# Mutations in a nanobody designed against toxin YoeB

The target was the bacterial toxin YoeB: MKIAFTELSWHDYLWFQQNDKKLLKRINLLIKAIARDPFDGIGKPEPLKANLSGYWSRRINSEHRLVYTIADRDLLIISCRFHYQR

The starting nanobody, numbered sequentially along its chain, was: EVQLVESGGGLVQPGGSLRLSCAASGFSIIYRGMSWVRQAPGKGLEWIGTIDVAVRTNYNPSLKSLVTISRDNSKNTLYLQMNSLRAEDTATYYCAAAKNIGLPTDTDGLEYWGQGTTVTVSS

In silico complex, binder last:
């Protein structure tokens, strides 16, 4: 399984690396769990709706969500910071 | 300040092609879905299509054979390629940024708007 980041999700990942390594470790655990079972496991996986349809979400903490999709058995990480500021 | 500035409009003959650009400043387009919307003279807004942060696209079914949306995140710029233009494609074309990373299919999900660029298709 390939694991890929969008430019957004890579920017988010690096932000956690600089600003909150505890949450970075949580993100790494979620990615590992998605690779084992994309639709069940830790972080309360759920499908997203409306303009986010086709994406799934797992909870990082109260503030942040890991947004991802599976395409052709590959994992694409869409976003790690579900805040839309900037 | 947040700005979206469209360019590339003008006069084009029927059957012709045109590429519009939308330069964003004050924010990075990597954080948002981006849309094109048009307004023909005397008519309402018509959503053309959206490209999201993962480069997935969705187009208005009535227009999808005529248009292609792309983005260049390194230039902070959105593009609209239009082909086989007809007189009915005469309109002001607007660039807009979605409220989130997603793929809105109408204008309700759009937050920041440009001033528009005018395309006239005429002999």
């Amino acid at each position: 399984m390939k694991i890929a980041f969008t430019e957004l999700s890579w920017h988010d990942y690096l932000w956690f690396q600089q600003n909150d390594k505890k949450l970075l470790k949580r993100i790494n655990l979620l990615i590992k769990a998605i690779a084992r079972d994309p639709f069940d496991g830790i972080g309360k996986p759920e499908p997203l709706k409306a303009n986010l349809s086709g994406y799934w979400s797992r909870r990082i903490n109260s503030e942040h969500r890991l947004v991802y999709t599976i395409a052709d058995r590959d994992l694409l990480i869409i976003s790690c910071r579900f805040h839309y500021q900037r | 300040e947040v700005q979206l500035v469209e360019s590339g409009g003008g006069l084009v003959q029927p059957g012709g092609s045109l590429r519009l650009s939308c330069a964003a400043s004050g924010f990075s387009i990597i954080y948002r879905g981006m849309s094109w919307v048009r307004q023909a003279p005397g008519k309402g807004l018509e959503w053309i299509g959206t490209i999201d942060v993962a480069v997935r696209t969705n187009y208005n079914p009535s227009l999808k054979s005529l248009v292609t949306i792309s983005r260049d995140n390194s230039k902070n710029t959105l593009y609209l390629q239009m082909n086989s233009l007809r007189a009915e494609d005469t309109a002001t074309y607007y660039c807009a940024a979605a409220k989130n990373i997603g793929l809105p299919t109408d204008t309700d999900g759009l937050e920041y708007w440009g001033q528009g660029t005018t395309v006239t298709v005429s002999s």

All structures and binding effects described here were predicted by computation, and none was measured in a laboratory.

1. The mutation p.Asn100Trp replaced a CDR3 asparagine that hydrogen-bonded to target Asn51. It was expected to weaken the complex severely, and the starting design remained the running best. The mutant could not be placed reliably on the target, so its contacts were unknown. A bulky indole probably could not reproduce the bond made by the small amide.

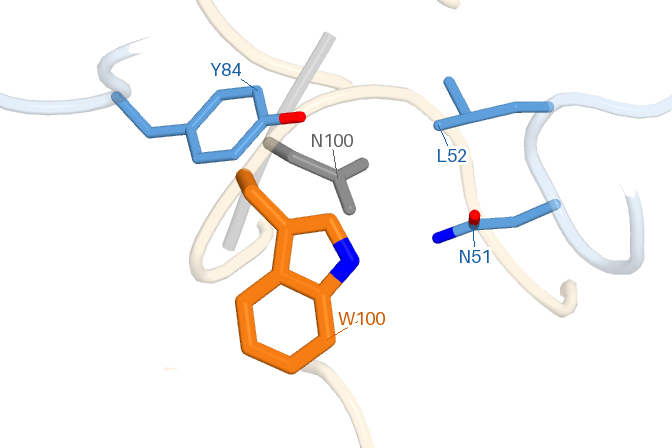
The p.Asn100Trp mutant laid onto the earlier pose, with the old side chain gray, the new one orange, and target Asn51, Leu52 and Tyr84 blue. Only one of the repeated predictions is pictured each time, with dashes for its possible hydrogen bonds; a bond that most other predictions lack is treated as absent in the text.

2. In p.Ala54Glu/p.Lys99Ile/p.Gly102Tyr, the CDR2 alanine had grazed target Thr6, Tyr55, Leu76 and Ile78. In CDR3, the lysine had lacked a steady contact and the glycine had brushed target Asn51 and Leu52. This mutant was predicted to be a far weaker binder than the running best. No dependable binding geometry emerged. Larger side chains at 54 and 102 may have crowded the interface, but the individual effects were not separated.

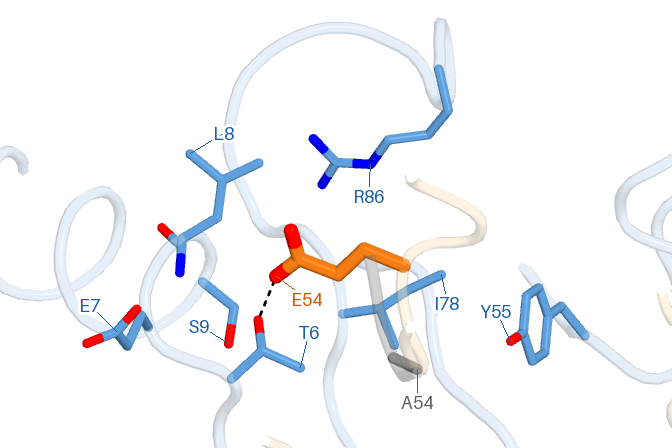
The p.Ala54Glu site, with target residues including Thr6, Tyr55 and Ile78.

3. The mutation p.Ile101Val shortened a CDR3 side chain that rested against target Leu52. Modelled engagement with the target faded sharply. The valine's contacts could not be established. Since only one methylene group was removed, the result suggested that this position needed enough nonpolar bulk to reach the target.

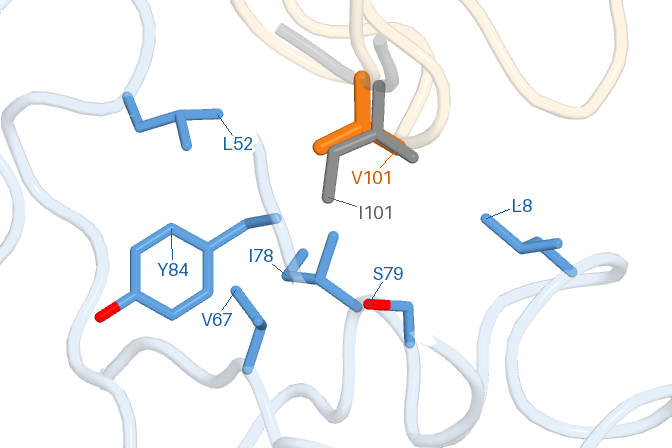
The p.Ile101Val site, with target Leu8, Leu52, Val67, Ile78, Ser79 and Tyr84.

4. The mutation p.Arg56Tyr removed a CDR2 arginine that hydrogen-bonded to the backbone of target Ser53 and to target Tyr55, against which it also lay. Predicted binding dropped steeply. The mutant had no well-defined position on YoeB. Tyrosine probably could not match the reach and multiple hydrogen-bond donors of arginine.

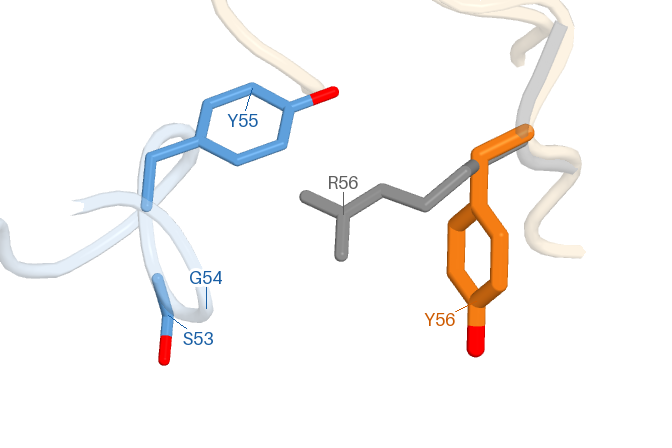
The p.Arg56Tyr mutant laid onto the earlier pose, with target Ser53, Gly54 and Tyr55.

5. The mutant p.Tyr31Phe/p.Arg32Tyr/p.Lys99Glu altered a CDR1 tyrosine that leaned on target Leu8, along with two basic residues lacking steady target contacts. Following these mutations, the target was expected to be bound far worse than by the running best. The complex was too uncertain to inspect. Loss of the hydroxyl, the new ring at 32 or the shift toward negative charge could each have contributed.

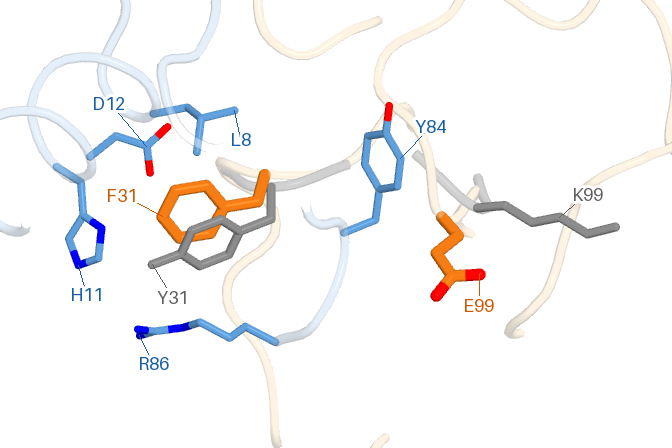
The p.Tyr31Phe and p.Lys99Glu sites laid onto the earlier pose, with target Leu8, His11, Asp12, Tyr84 and Arg86.

6. The mutation p.Arg32Ile changed only the CDR1 arginine, which had no consistent partner on the target. It was predicted to weaken the complex greatly. No reliable arrangement was obtained, and the original contacts did not explain the loss. An indirect role in loop shape or charge balance was possible.

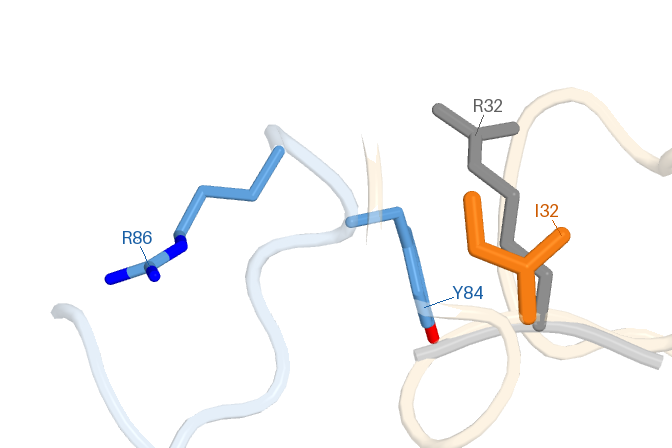
The p.Arg32Ile mutant laid onto the earlier pose, with target Tyr84 and Arg86.

7. The mutation p.Val53Ile enlarged a CDR2 valine that sat against target Leu8. The mutant was computed to be a much weaker binder than the running best. Its placement was unresolved. Both residues are branched and nonpolar, so the likeliest inference was a lack of room for the extra carbon.

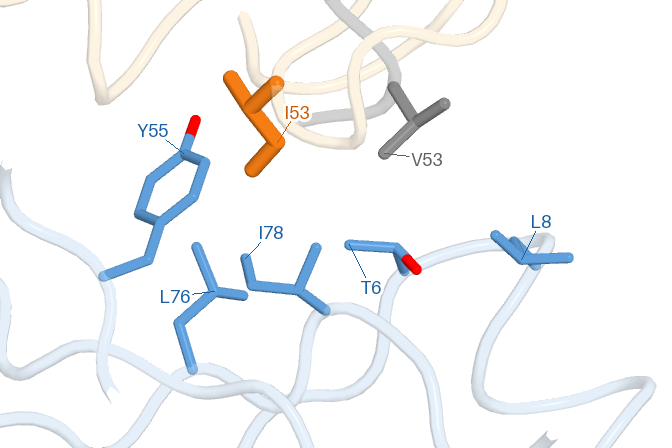
The p.Val53Ile site, with target Thr6, Leu8, Tyr55, Leu76 and Ile78.

8. The mutation p.Gly102Glu put a charged side chain on the CDR3 glycine that lightly touched target Asn51 and Leu52. Predicted engagement fell away sharply. No trustworthy contacts could be assigned. Consistent with the earlier mutant carrying tyrosine here, the loop may have needed glycine's small size or backbone freedom.

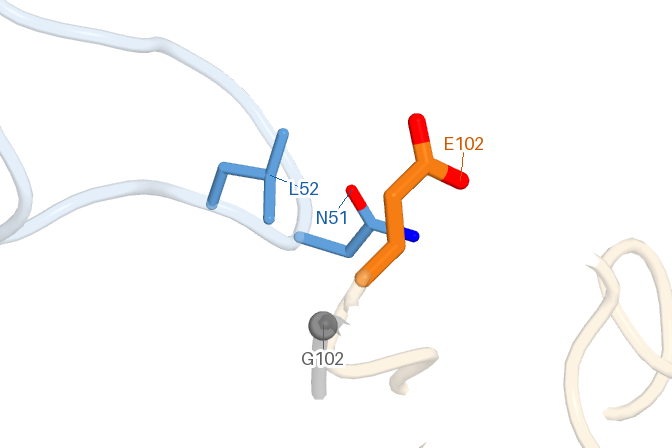
The p.Gly102Glu mutant laid onto the earlier pose, with target Asn51 and Leu52.

9. The mutation p.Asp52Met replaced a CDR2 aspartate that hydrogen-bonded to target Tyr55. Given this change, computed binding dropped heavily. The binding mode became uncertain. A carboxylate readily accepts a hydrogen bond from a tyrosine hydroxyl, and methionine was probably a poor substitute in that role.

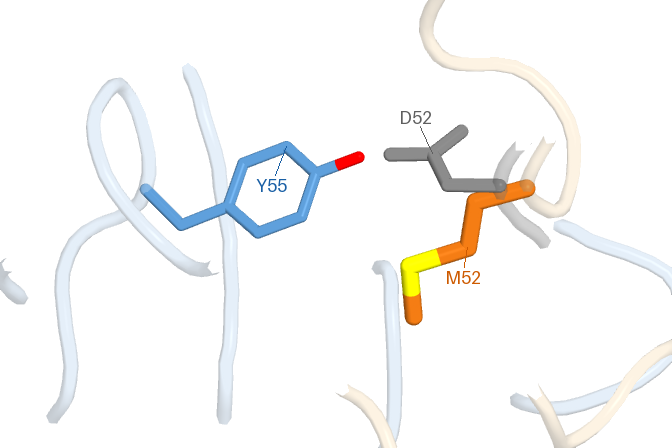
The p.Asp52Met mutant laid onto the earlier pose, with target Tyr55.

10. The mutation p.Pro104Arg replaced a CDR3 proline that lay against target Asn51. Following it, the target was predicted to be bound far less well than by the running best. The mutant did not settle into a credible complex. The long, charged arginine may have fitted poorly beside the target's small neutral amide.

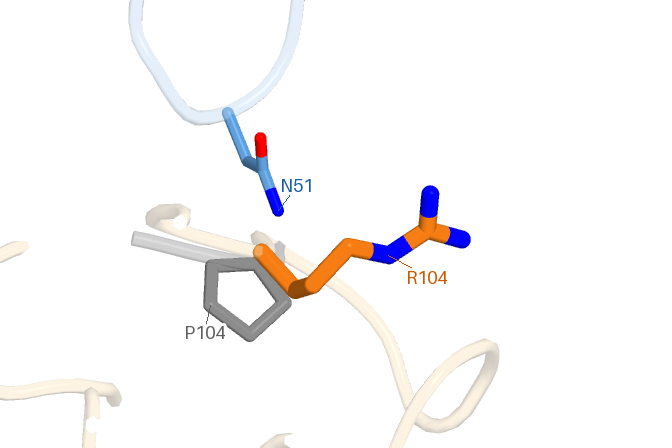
The p.Pro104Arg mutant laid onto the earlier pose, with target Asn51.

11. The mutation p.Pro104Gln exchanged the same proline, beside target Asn51, for a neutral amide. It was expected to leave the strength of the complex about unchanged and was not carried forward. Gln104 only skimmed target Asn51, while binder Ile30 gained contact with target Glu7, perhaps in compensation. The proline ring itself therefore seemed dispensable.

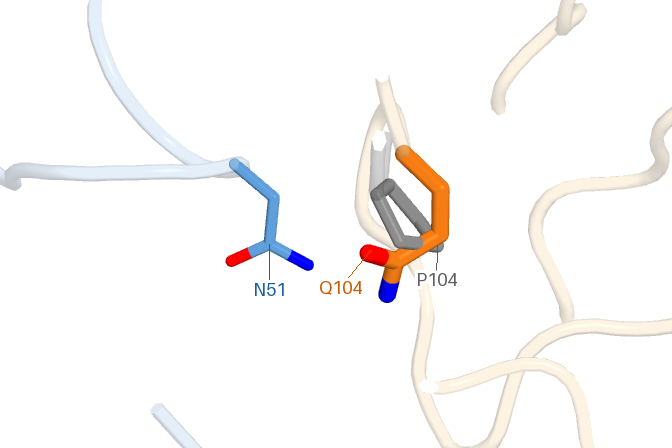
The p.Pro104Gln site, with target Asn51.

12. The mutation p.Arg32Ser put a small polar residue in place of the CDR1 arginine, which made no lasting target contact. This mutant was predicted to be a far weaker binder than the running best. It could not be positioned with confidence, and contacts again offered no explanation. Because serine and isoleucine fared alike, loss of the arginine probably mattered more than what replaced it.

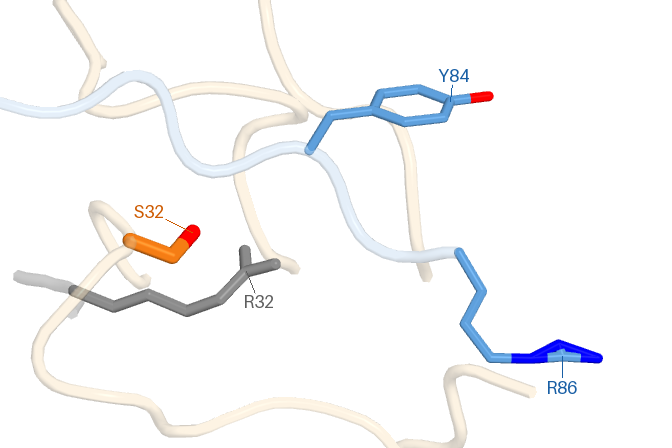
The p.Arg32Ser site, with target Tyr84 and Arg86.

13. In p.Val55Glu/p.Ile101Phe/p.Thr107Ile, binder Ile101 had touched target Leu52, whereas Val55 in CDR2 and Thr107 in CDR3 had lacked steady contacts. Modelled engagement intensified, and the mutant became the running best with all three mutations. Phe101 kept the contact with target Leu52 and also reached target Leu8, Tyr55, Val67, Ile78, Ser79 and Tyr84. Binder Glu55 and Ile107 found no regular partners. The ring's wider coverage of this largely hydrophobic patch was a plausible reason, although no mutant isolated it from the other two changes.

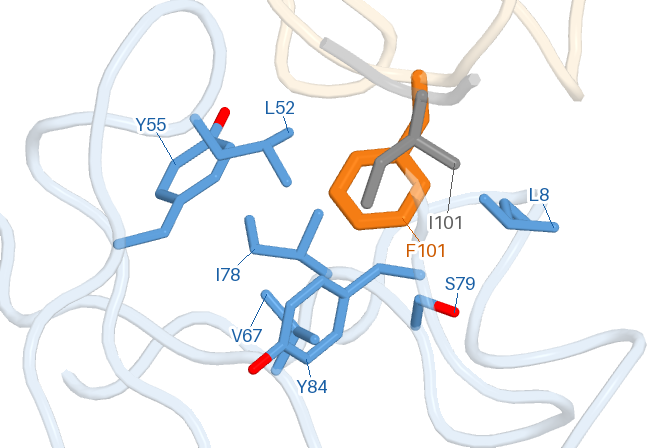
The p.Ile101Phe site, with target Leu8, Leu52, Tyr55, Val67, Ile78, Ser79 and Tyr84.

14. The mutation p.Pro104Asn, made in the new running best, replaced the proline resting on target Asn51. Predicted binding rose, and the mutation was kept. Asn104 formed a hydrogen bond with target Asn51. Its short side chain probably held the amide at a suitable distance, which the longer glutamine and arginine may have overshot, though both were tested in the earlier background.

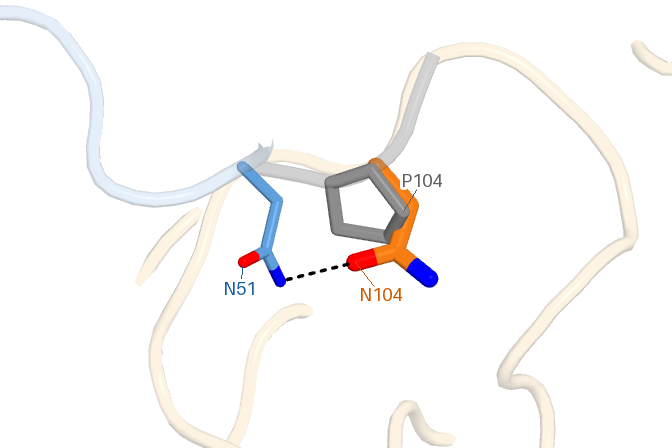
The p.Pro104Asn site, with target Asn51.

15. The mutation p.Phe101Trp enlarged the ring that contacted target Leu8, Leu52, Tyr55, Val67, Ile78, Ser79 and Tyr84. Following it, the target was expected to be bound far worse than by the running best, so Phe101 stayed. Trp101 lost target Ser79 and Tyr84 while retaining the other contacts. Taken with the valine result, this suggested a site of limited size, underfilled by valine and poorly matched by the larger indole.

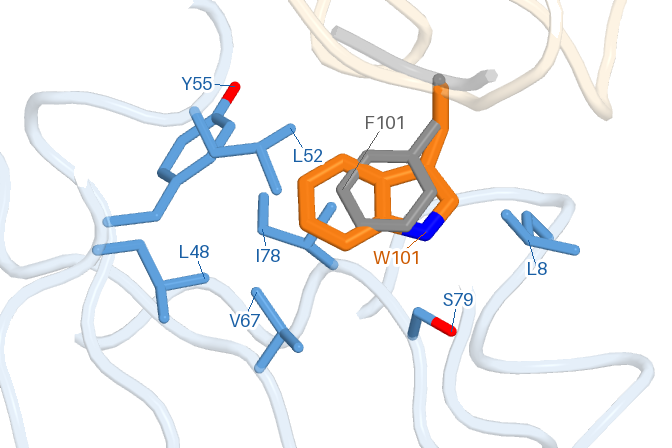
The p.Phe101Trp site, with target Leu8, Leu48, Leu52, Tyr55, Val67, Ile78 and Ser79.

16. The mutation p.Asn58Ala trimmed a CDR2 asparagine that had no stable target contact. It was predicted to strengthen the complex and was retained. Ala58 had no such contact either, so the contacts did not explain the gain. An indirect effect on the shape of CDR2 was possible.

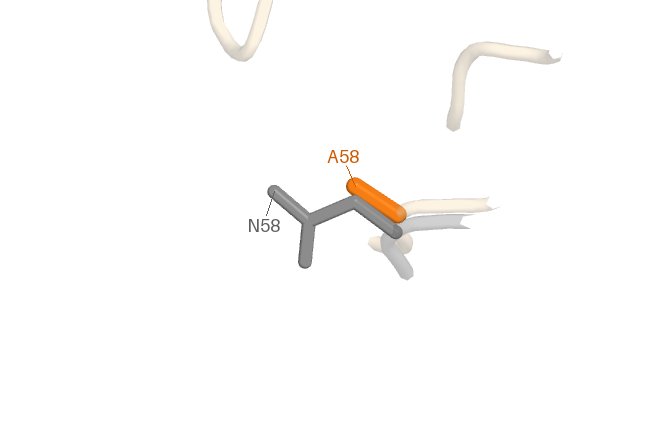
The p.Asn58Ala site, with no target residue near enough to be drawn.

The best design overall carried p.Val55Glu/p.Asn58Ala/p.Ile101Phe/p.Pro104Asn/p.Thr107Ile. It was predicted to bind far better than the starting nanobody, with a confidently modelled interface. Its sequence was: EVQLVESGGGLVQPGGSLRLSCAASGFSIIYRGMSWVRQAPGKGLEWIGTIDVAERTAYNPSLKSLVTISRDNSKNTLYLQMNSLRAEDTATYYCAAAKNFGLNTDIDGLEYWGQGTTVTVSS

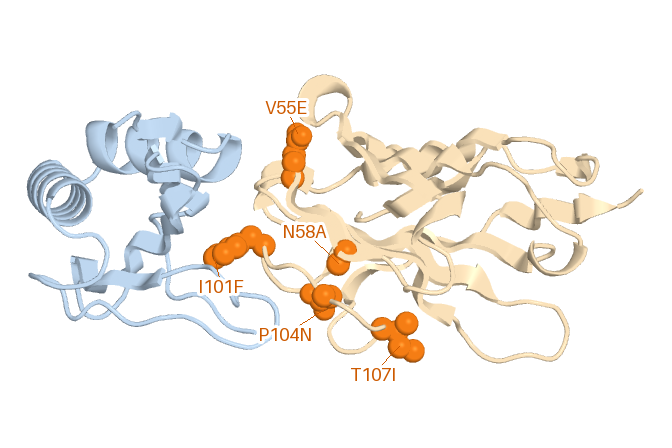
The whole final complex, with the target pale blue, the binder pale orange and the side chains that differ from the start as orange spheres.

The predictions favored a binder that covered YoeB's hydrophobic patch with side chains of closely matched size. Phenylalanine suited binder position 101, against target Leu8, Leu52, Tyr55, Val67, Ile78 and Ser79, and valine suited position 53, against target Leu8. Along the target helix in the final model, binder Ile30 lay against Glu7 and His11, binder Tyr31 touched Leu8 and hydrogen-bonded to His11, and framework Asn73 bonded to Glu7. None of those three binder residues was tested alone.

The predictions also favored specific polar partners for the target loop from Asn51 to Tyr55. Short amides at binder positions 100 and 104 bonded to target Asn51, supported by a backbone bond from binder Leu103. The binder's Asp52 carboxylate and Arg56 held target Tyr55, and the arginine also bonded to the backbone of target Ser53. The changes to avoid, by these predictions, were shrinking position 101 to valine or enlarging it to tryptophan, adding bulk at 53, 100 or 102, placing arginine at 104, and giving up Asp52, Arg56 or Arg32, even though the last made no steady contact with the target.